The target is a COMM domain-containing protein from Gamasina, a group of mites; the sequence shown may be only one domain of it.

Target sequence: MFSSTELKTLQLALPTLNSLSVADLECLCNAAIARIKAETTPSNERHLGDSLQLSSYQLTTCLSGLHCVLQSCVLHLTKPLALLKSLQELGLTAELAEKIASVWALNAQSLVSWARGDQTIQGKRLFLVSWEISSNVPNPQPGVALAFRVGDEQKVLQLDRAQLQMLFDRLQDVQKELDDLIV
Starting binder, the first reference: MTITAEEFIEILDELFFQPVEYVKASQASSSGSGSSSSSRPRRILRRVLAQIRAFKRFLEAFLEALEELEQ

Predicted structure:
Amino acid sequence: MFSSTELKTLQLALPTLNSLSVADLECLCNAAIARIKAETTPSNERHLGDSLQLSSYQLTTCLSGLHCVLQSCVLHLTKPLALLKSLQELGLTAELAEKIASVWALNAQSLVSWARGDQTIQGKRLFLVSWEISSNVPNPQPGVALAFRVGDEQKVLQLDRAQLQMLFDRLQDVQKELDDLIV
Amino acid sequence: MTITAEEFIEILDELFFQPVEYVKASQASSSGSGSSSSSRPRRILRRVLAQIRAFKRFLEAFLEALEELEQ
Repeated sequence: MFSSTELKTLQLALPTLNSLSVADLECLCNAAIARIKAETTPSNERHLGDSLQLSSYQLTTCLSGLHCVLQSCVLHLTKPLALLKSLQELGLTAELAEKIASVWALNAQSLVSWARGDQTIQGKRLFLVSWEISSNVPNPQPGVALAFRVGDEQKVLQLDRAQLQMLFDRLQDVQKELDDLIV
Repeated sequence: MTITAEEFIEILDELFFQPVEYVKASQASSSGSGSSSSSRPRRILRRVLAQIRAFKRFLEAFLEALEELEQ
């Protein structure tokens, strides 16, 4: 099951995904797994895109889509058969949907274990469980309702545009600091 | 459970900034000793960065969607 944002990301990637061979798709799936586990870099991803003859846009769109799929599967413990059906309903060919579901089935335990590992240093883990974008009736303005899981607890918050921008700016500051620490 | 944006920012600070401070402290201490550097702090840092990048992508999508609604 995919949220509206996940569907939008996947729909952007769909033409490129359907153009791939099964082998090339598997390479992208493995890259998405490495991204989830933080075992890759943007330079490695660009090198992969070059070897698969994908433009920067095609690569980014495909990796983001596959990352979203696998991350959603980790969050919801999606069964491989349910994933297969969802991907086919989205418009992936049966062969490609089967490969993605197979990659998930083979890697599910490892990805879930990674998501639950090493909590003693970071404390709690944050998962984005679901979201809803609304033009908010009673007003005054549209916003986003986000549901997160932090550790074992699910939390919900509502954000307007200003609050979303503030969160984005905070994360950008942290990202810049982290980029300085990673060689 | 429903939380405020301020409470969420405190959670983010705890989840993302504390690992950054841990890695900074670890790097400072290892500069005075031999090469016994562990890959664990860097793996944690890459994991935190990956989570931040993924969440930023969602926030960008949310901001774009809100712009479309406001037109």

Every structure and every outcome described here was computed by a model, and none was measured in an experiment.

The first variant, Lys56→Arg + Leu59→Phe + Leu63→Tyr, changed three residues on the binder's second helix. Lys56 had packed against the target's Phe168, Leu171 and Gln172 and hydrogen-bonded to Gln175; Leu59 had covered Leu167 and Phe168; Leu63 had rested on Leu164, Gln165 and Phe168. The variant was inferior to the reference by the score, so the reference stayed. The model could not settle on a reliable placement, so no new contacts can explain the drop or divide the blame.

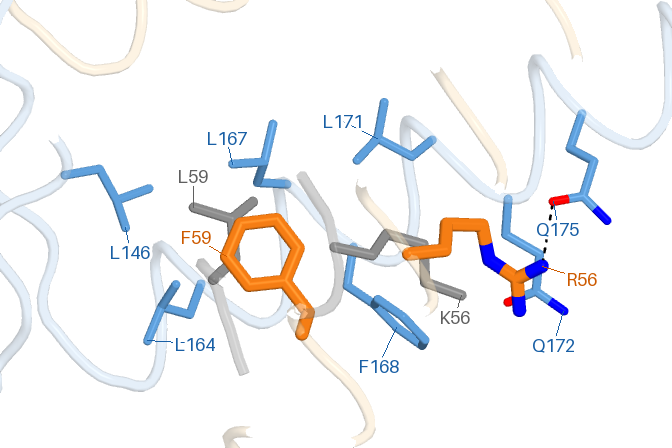
Close-up of Lys56→Arg and Leu59→Phe, with the old side chains in gray, the new ones in orange and target residues, including Leu167, Phe168, Leu171 and Gln175, in blue. Dashes in these pictures mark polar contacts in a single prediction; the text goes by what most predictions agree on, which may be fewer bonds.

Next came Leu49→Tyr + Ala50→Ser, also on helix 2. In the reference, Leu49 packed on the target's Gln175, Leu178 and Ile182, while Ala50 made only slight contact with Ala38. Predicted binding was essentially unchanged, and neither mutation was kept. Tyr49 held all three contacts and added packing and a hydrogen bond to Asp179, but binder Arg53 lost its salt bridge with that same aspartate. One polar contact probably offset the other.

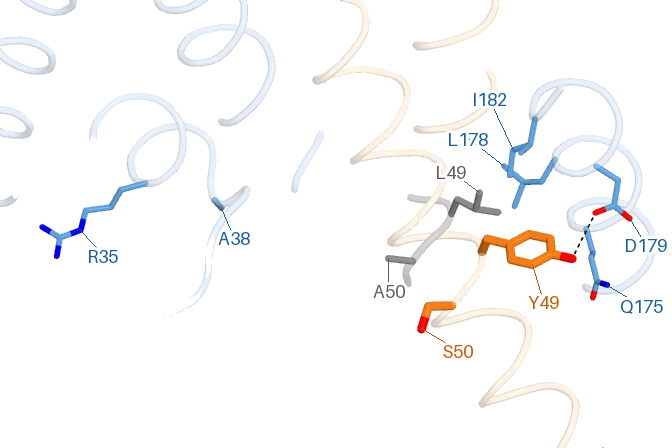
Close-up of Leu49→Tyr and Ala50→Ser near target residues Ala38, Gln175, Leu178, Asp179 and Ile182.

Leu12→Ile + Phe16→Leu + Leu66→Met touched both helices. On helix 1, Leu12 had packed on the target's Leu167 and Phe16 had lightly met Leu126 and Leu171; on helix 2, Leu66 had covered Pro142, Gly143, Val144, Arg161 and Leu164. By the model, this variant was less likely to bind, and the reference was retained. Met66 kept all five of its neighbors, and Leu16 moved to Leu178. Ile12, however, no longer packed on Leu167, a loss of greasy contact that may have contributed, though the three changes were never separated.

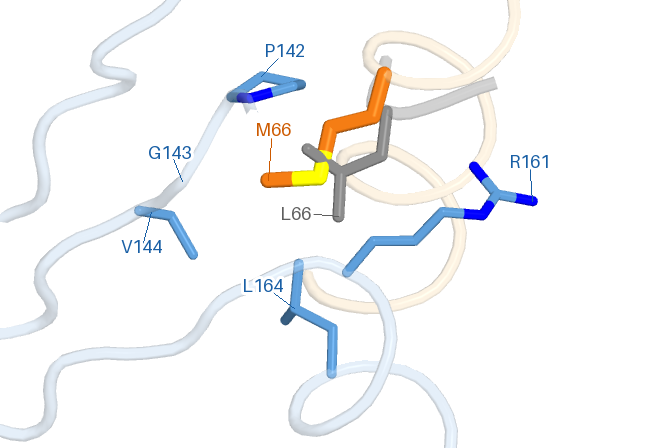
Close-up of Leu66→Met, with the old binder laid onto the new pose, beside target residues Pro142, Gly143, Val144, Arg161 and Leu164.

Val48→Ala was a single mutation on helix 2, where Val48 packed on the target's Leu178. Computed binding neither rose nor fell appreciably, and valine stayed. The smaller Ala48 made only a light contact with Leu178, while binder Ile52 gained Gln175 and Phe55 gained Leu126. Those new contacts may have made up for the lost bulk.

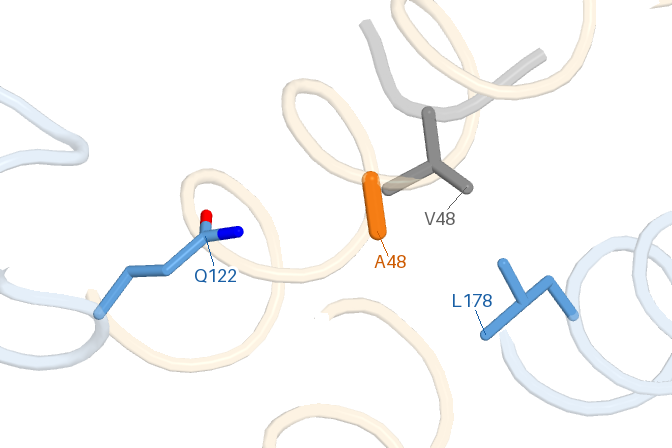
Close-up of Val48→Ala near target residues Gln122 and Leu178.

Arg53→Gly + Lys56→Asn + Leu69→Gln altered three more helix 2 positions. Arg53 had formed a salt bridge with the target's Asp179, Lys56 had made the contacts described above, and Leu69 had packed on Pro142. The combination was expected to hurt binding, and it was dropped. Gly53 met the target only lightly. Asn56 kept Phe168, Leu171 and its hydrogen bond to Gln175, and its side chain also bonded to the backbone of Leu171. Gln69 lost Pro142; a polar group replacing a greasy one there may be part of the cost, but the trio cannot be untangled.

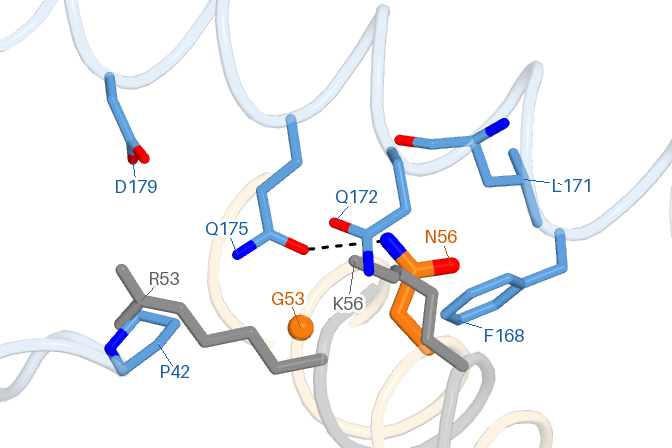
Close-up of Lys56→Asn and Arg53→Gly near target residues Phe168, Leu171, Gln175 and Asp179.

Phe8→Tyr + Lys24→Asn moved to helix 1. Phe8 sat among the target's Leu126, Phe148, Leu157 and Leu167, while Lys24 packed on Leu181 and paired its charge with Glu177. Computed binding went down sharply, leaving the reference in place. With no trustworthy pose, the new contacts are unknown. Tyrosine would bring a polar hydroxyl to a greasy site, and asparagine would remove a useful charge; either could have mattered.

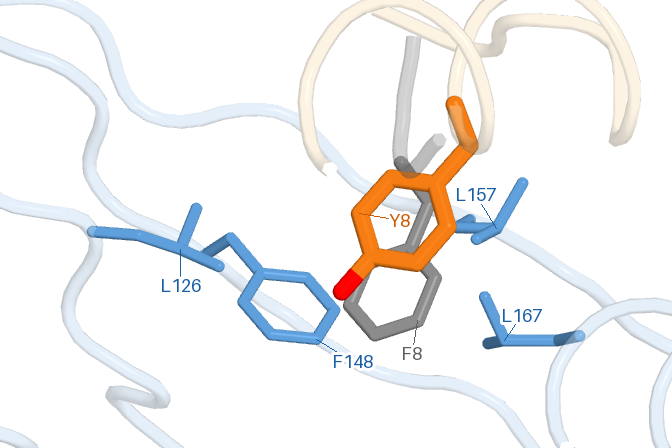
Close-up of Phe8→Tyr near target residues Leu126, Phe148, Leu157 and Leu167.

Ile9→Ala + Phe17→Arg + Phe55→Asn spanned both helices. Ile9 had made light contact with the target's Met166, Leu167 and Arg170; Phe17 had packed on Val174; and Phe55, on helix 2, had packed on Phe148 and Leu171. Predicted binding was reduced, and none of the three was adopted. Arg17 actually kept Val174 and gained a salt bridge with Glu177. Ala9 kept only a slight touch on Arg170, and Asn55 exchanged its two partners for Leu128. The lost greasy surface at 9 and 55 may have outweighed the new charge pair.

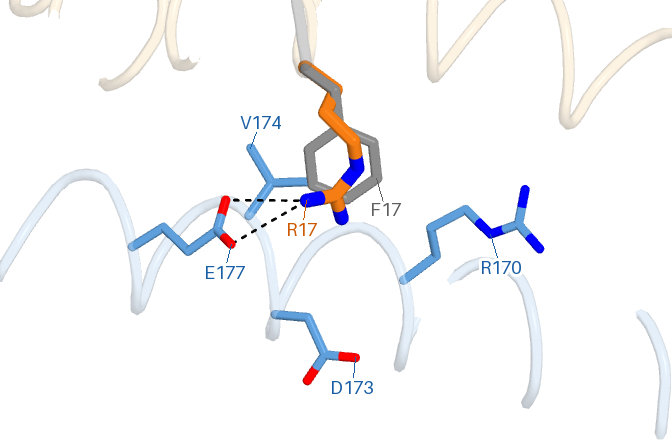
Close-up of Phe17→Arg, with the old binder laid onto the new pose, near target residues Arg170, Asp173, Val174 and Glu177.

Phe8→Lys + Arg42→His returned to the site among Leu126, Phe148, Leu157 and Leu167. Arg42, on helix 2, had no lasting contact with the target. The variant was far inferior by the score, and the reference was unchanged. Again the model gave no dependable pose. A charged lysine among such greasy target residues is a likely problem, although the histidine was changed at the same time.

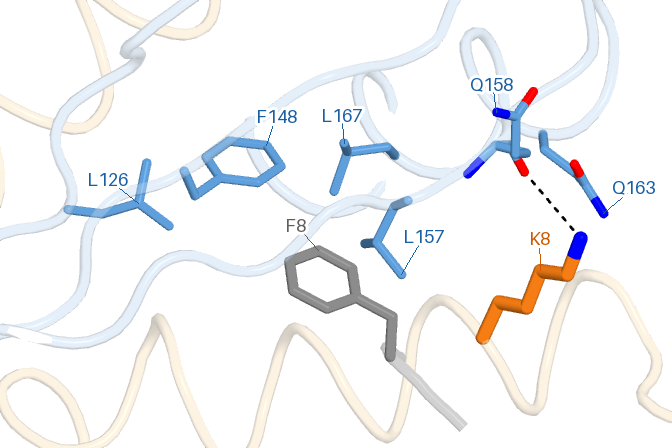
Close-up of Phe8→Lys near target residues Leu126, Phe148, Leu157 and Leu167.

Ile3→Trp + Gln27→Tyr changed the opening loop and helix 1. Ile3 packed on the target's Lys155 and Leu157 and shared a backbone hydrogen bond with Val156; Gln27 only brushed Leu181. By the model, the variant was about as likely to bind as the reference, which was kept. Trp3 preserved all of that and reached Phe148 and Val150, while Tyr27 packed properly on Leu181. Yet binder residues Ala5, Ile11 and Arg47 each lost a contact, which may have cancelled the gain.

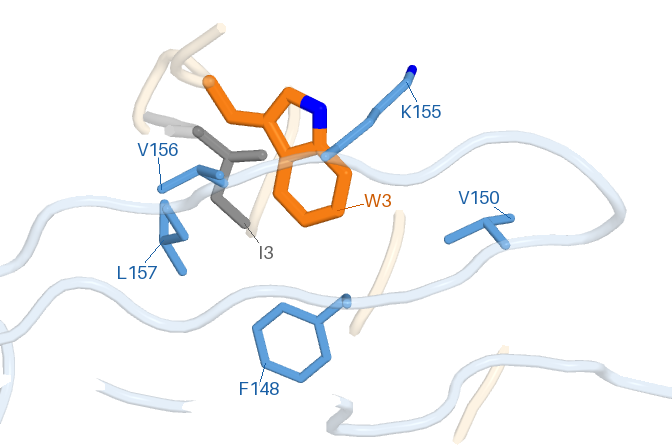
Close-up of Ile3→Trp near target residues Phe148, Val150, Lys155, Val156 and Leu157.

Leu49→Phe + Phe62→Tyr + Leu69→Ala returned to helix 2. Leu49 packed on the target's Gln175, Leu178 and Ile182; Phe62 on Trp131, Ile133, Val144, Leu146 and Leu164; and Leu69 on Pro142. The mutations were expected to hurt, and the reference stood. No confident arrangement emerged. Tyrosine's hydroxyl may suit the greasy surroundings of position 62 poorly, and alanine offers Pro142 less surface, but nothing here isolates either effect.

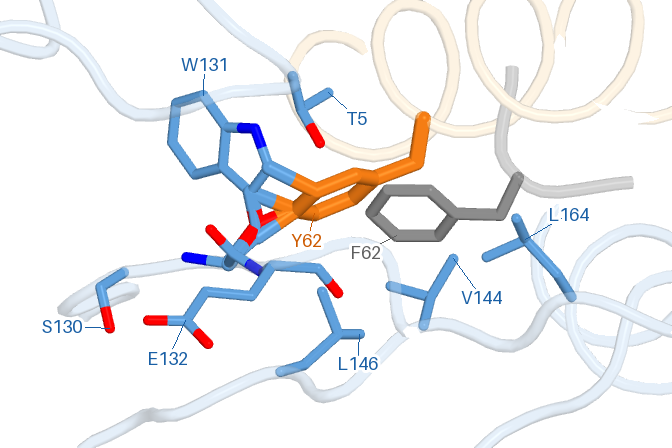
Close-up of Phe62→Tyr near target residues Trp131, Val144, Leu146 and Leu164.

Arg42→Met + Glu60→Asp + Leu63→Tyr stayed on the same helix. Arg42 had no steady partner, Glu60 packed on the target's Phe168, and Leu63 covered Leu164, Gln165 and Phe168. Computed binding went down, and the three were set aside. Met42 found Ile182, and Tyr63 kept Leu164 and Phe168 while hydrogen-bonding to Gln165. The shorter Asp60 made only slight contact with Phe168. With contacts both gained and lost elsewhere, the interface does not clearly explain the result.

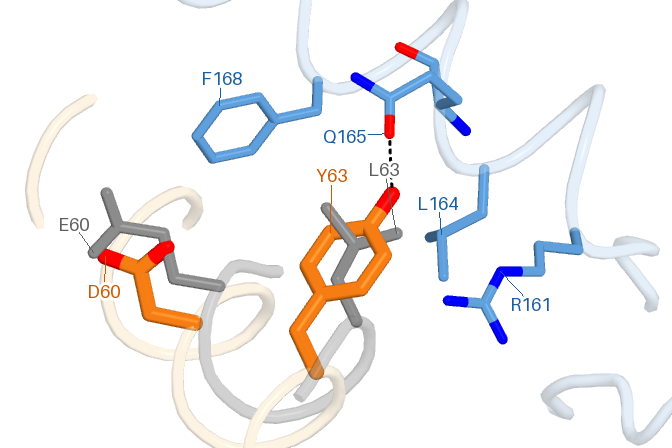
Close-up of Leu63→Tyr and Glu60→Asp near target residues Arg161, Leu164, Gln165 and Phe168.

Ile11→Val was a small trim on helix 1, where Ile11 packed on the target's Val150 and Lys155. Predicted binding held steady, and isoleucine remained. Val11 kept Val150 but lost Lys155. Because valine is still greasy, the contact that survived may have been enough.

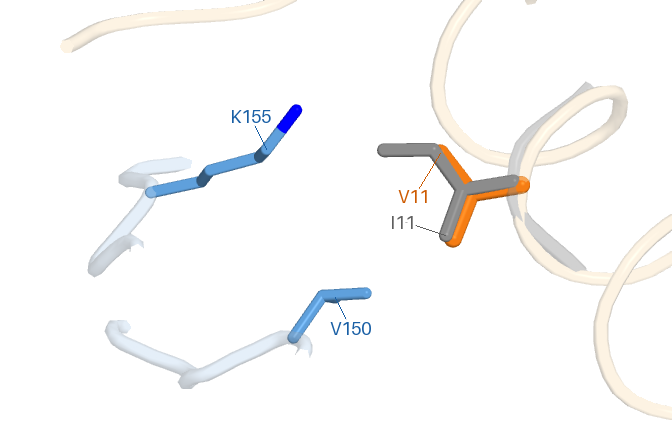
Close-up of Ile11→Val near target residues Val150 and Lys155.

Arg53→Lys tested a single change at the helix 2 residue whose salt bridge reached the target's Asp179. By the score it was on a par with the reference, which was left alone. Lys53 packed on Gln175 and no longer formed the salt bridge. This suggests that the charge pair contributed little to the prediction, though lysine does keep the positive charge.

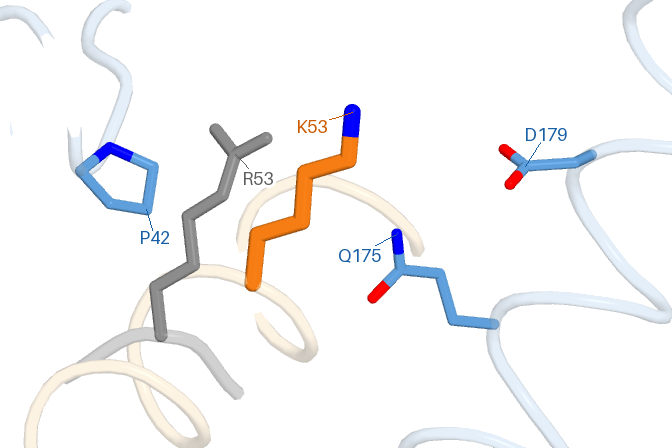
Close-up of Arg53→Lys near target residues Pro42, Gln175 and Asp179.

Phe8→Met came back to helix 1 and the site formed by the target's Leu126, Phe148, Leu157 and Leu167. This variant was superior by the score, so Met8 was carried forward in a new reference. Met8 held Phe148, Leu157 and Leu167 but not Leu126. Elsewhere, binder Leu12 gained Leu171, while Leu66 lost Val144 and Leu164. Methionine is greasy and flexible, which may let it fit this site without the polar group of tyrosine or the charge of lysine.

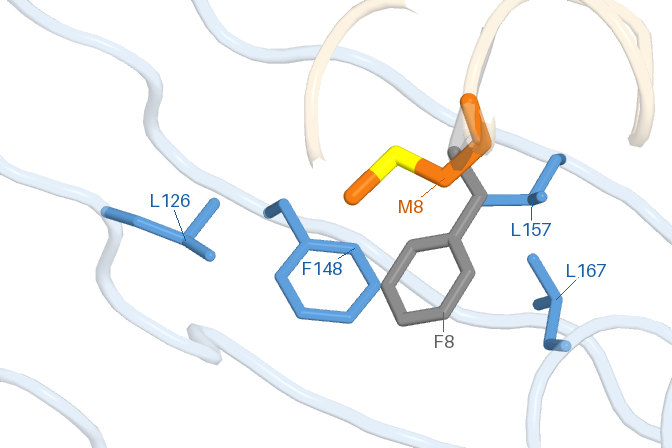
Close-up of Phe8→Met near target residues Leu126, Phe148, Leu157 and Leu167.

Ala54→Ser + Leu59→Phe + Leu63→Ile was built on the Met8 reference, in helix 2. There, Ala54 packed on the target's Ala115, Leu59 on Leu164, Leu167 and Phe168, and Leu63 on Leu164, Gln165 and Phe168. The trio was expected to help, and all three joined the reference. The Ser54 side chain hydrogen-bonded to the backbone of Ala115. Phe59 packed on Phe148, Leu167, Phe168 and Leu171, and Ile63 on Arg161, Leu164 and Gln165. Phe59's broad aromatic surface may have helped, but the three contributions remain unseparated.

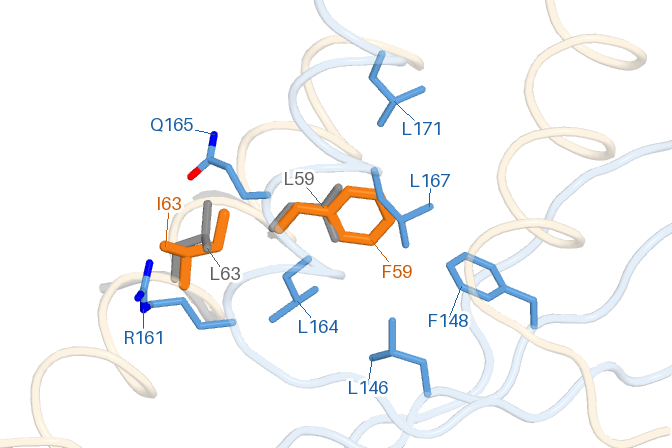
Close-up of Leu59→Phe and Leu63→Ile near target residues Phe148, Arg161, Leu164, Gln165, Leu167 and Leu171.

Leu15→Val, on helix 1, replaced a residue packed on the target's Lys124 and Leu126. Predicted binding was practically unchanged, and leucine was kept. Val15 touched the same two residues, and binder Glu14 gained a salt bridge with Lys124. The preserved greasy contact fits the flat result.

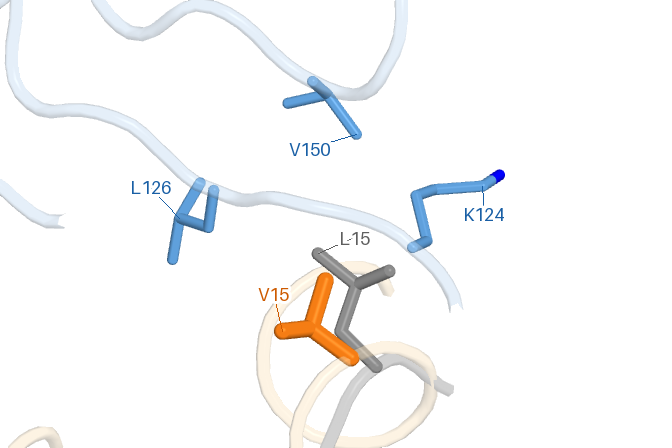
Close-up of Leu15→Val near target residues Lys124, Leu126 and Val150.

Met1→Ser + Ile44→Leu paired the first loop residue with one on helix 2. Met1 packed on the target's Gln154 and shared a backbone hydrogen bond with Val156; Ile44 had no steady contact. By the model, this variant was more likely to bind than the reference, and both mutations were accepted. Ser1 made backbone hydrogen bonds with Gln154 and Val156 and another hydrogen bond to Lys155, while Leu44 packed on Gln122. Binder Glu14 also formed a salt bridge with Lys124. Small, polar serine may suit this edge, but the credit is shared.

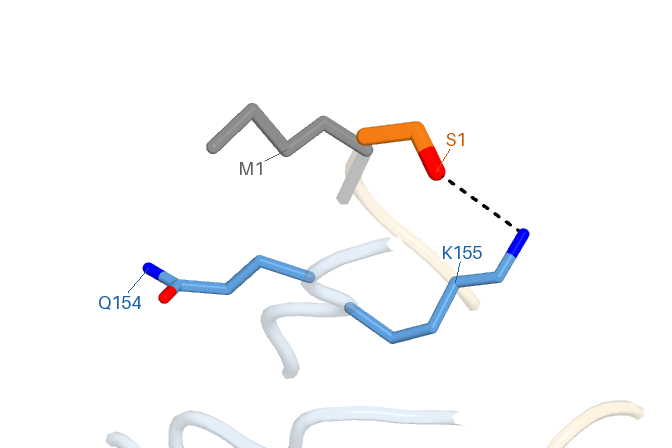
Close-up of Met1→Ser near target residues Gln154 and Lys155.

The last reference was the best design overall, predicted to be far better than the start. It carried Met1→Ser, Phe8→Met, Ile44→Leu, Ala54→Ser, Leu59→Phe and Leu63→Ile.

Final binder: STITAEEMIEILDELFFQPVEYVKASQASSSGSGSSSSSRPRRLLRRVLAQIRSFKRFFEAFIEALEELEQ

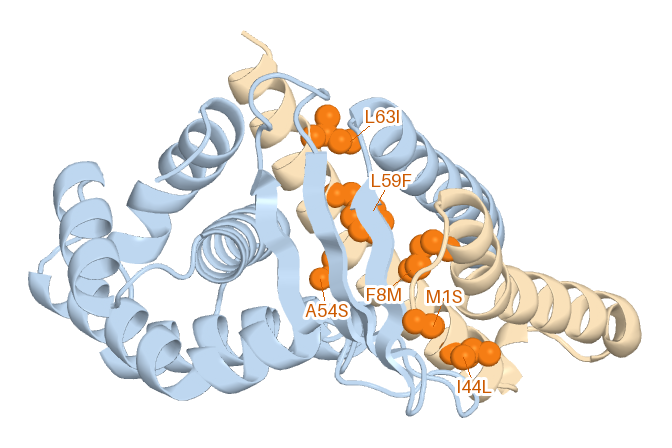
The whole final complex, with the target in pale blue, the binder in pale orange and the side chains that differ from the start as orange spheres.

For this target, the predictions favor a two-helix binder that covers a long greasy surface. Position 8 gives the clearest lesson: methionine alone improved on phenylalanine among Leu126, Phe148, Leu157 and Leu167, while the variants carrying tyrosine or lysine there fell far behind. Position 59, facing Phe148, Leu167, Phe168 and Leu171, can take phenylalanine, though that residue appeared in both a losing and a winning trio. At 63, isoleucine belonged to a winning group and tyrosine to two losing ones. Greasy residues also look sensible at 55, 62 and 69, where asparagine, tyrosine, and glutamine or alanine, respectively, appeared only in losing combinations. Positions 11, 15 and 48 tolerated smaller greasy side chains. At the edges, polar contacts are worth having: Ser1 by Gln154 and Lys155, and Ser54 by the backbone of Ala115, both came in with winning groups. Charge pairs such as Lys24 with the target's Glu177 are reasonable to keep, but the one between Arg53 and Asp179 seemed dispensable when lysine took its place. Above all, the predictions advise against putting polar or charged groups into the greasy site around position 8, and against assuming that an added contact means a better design.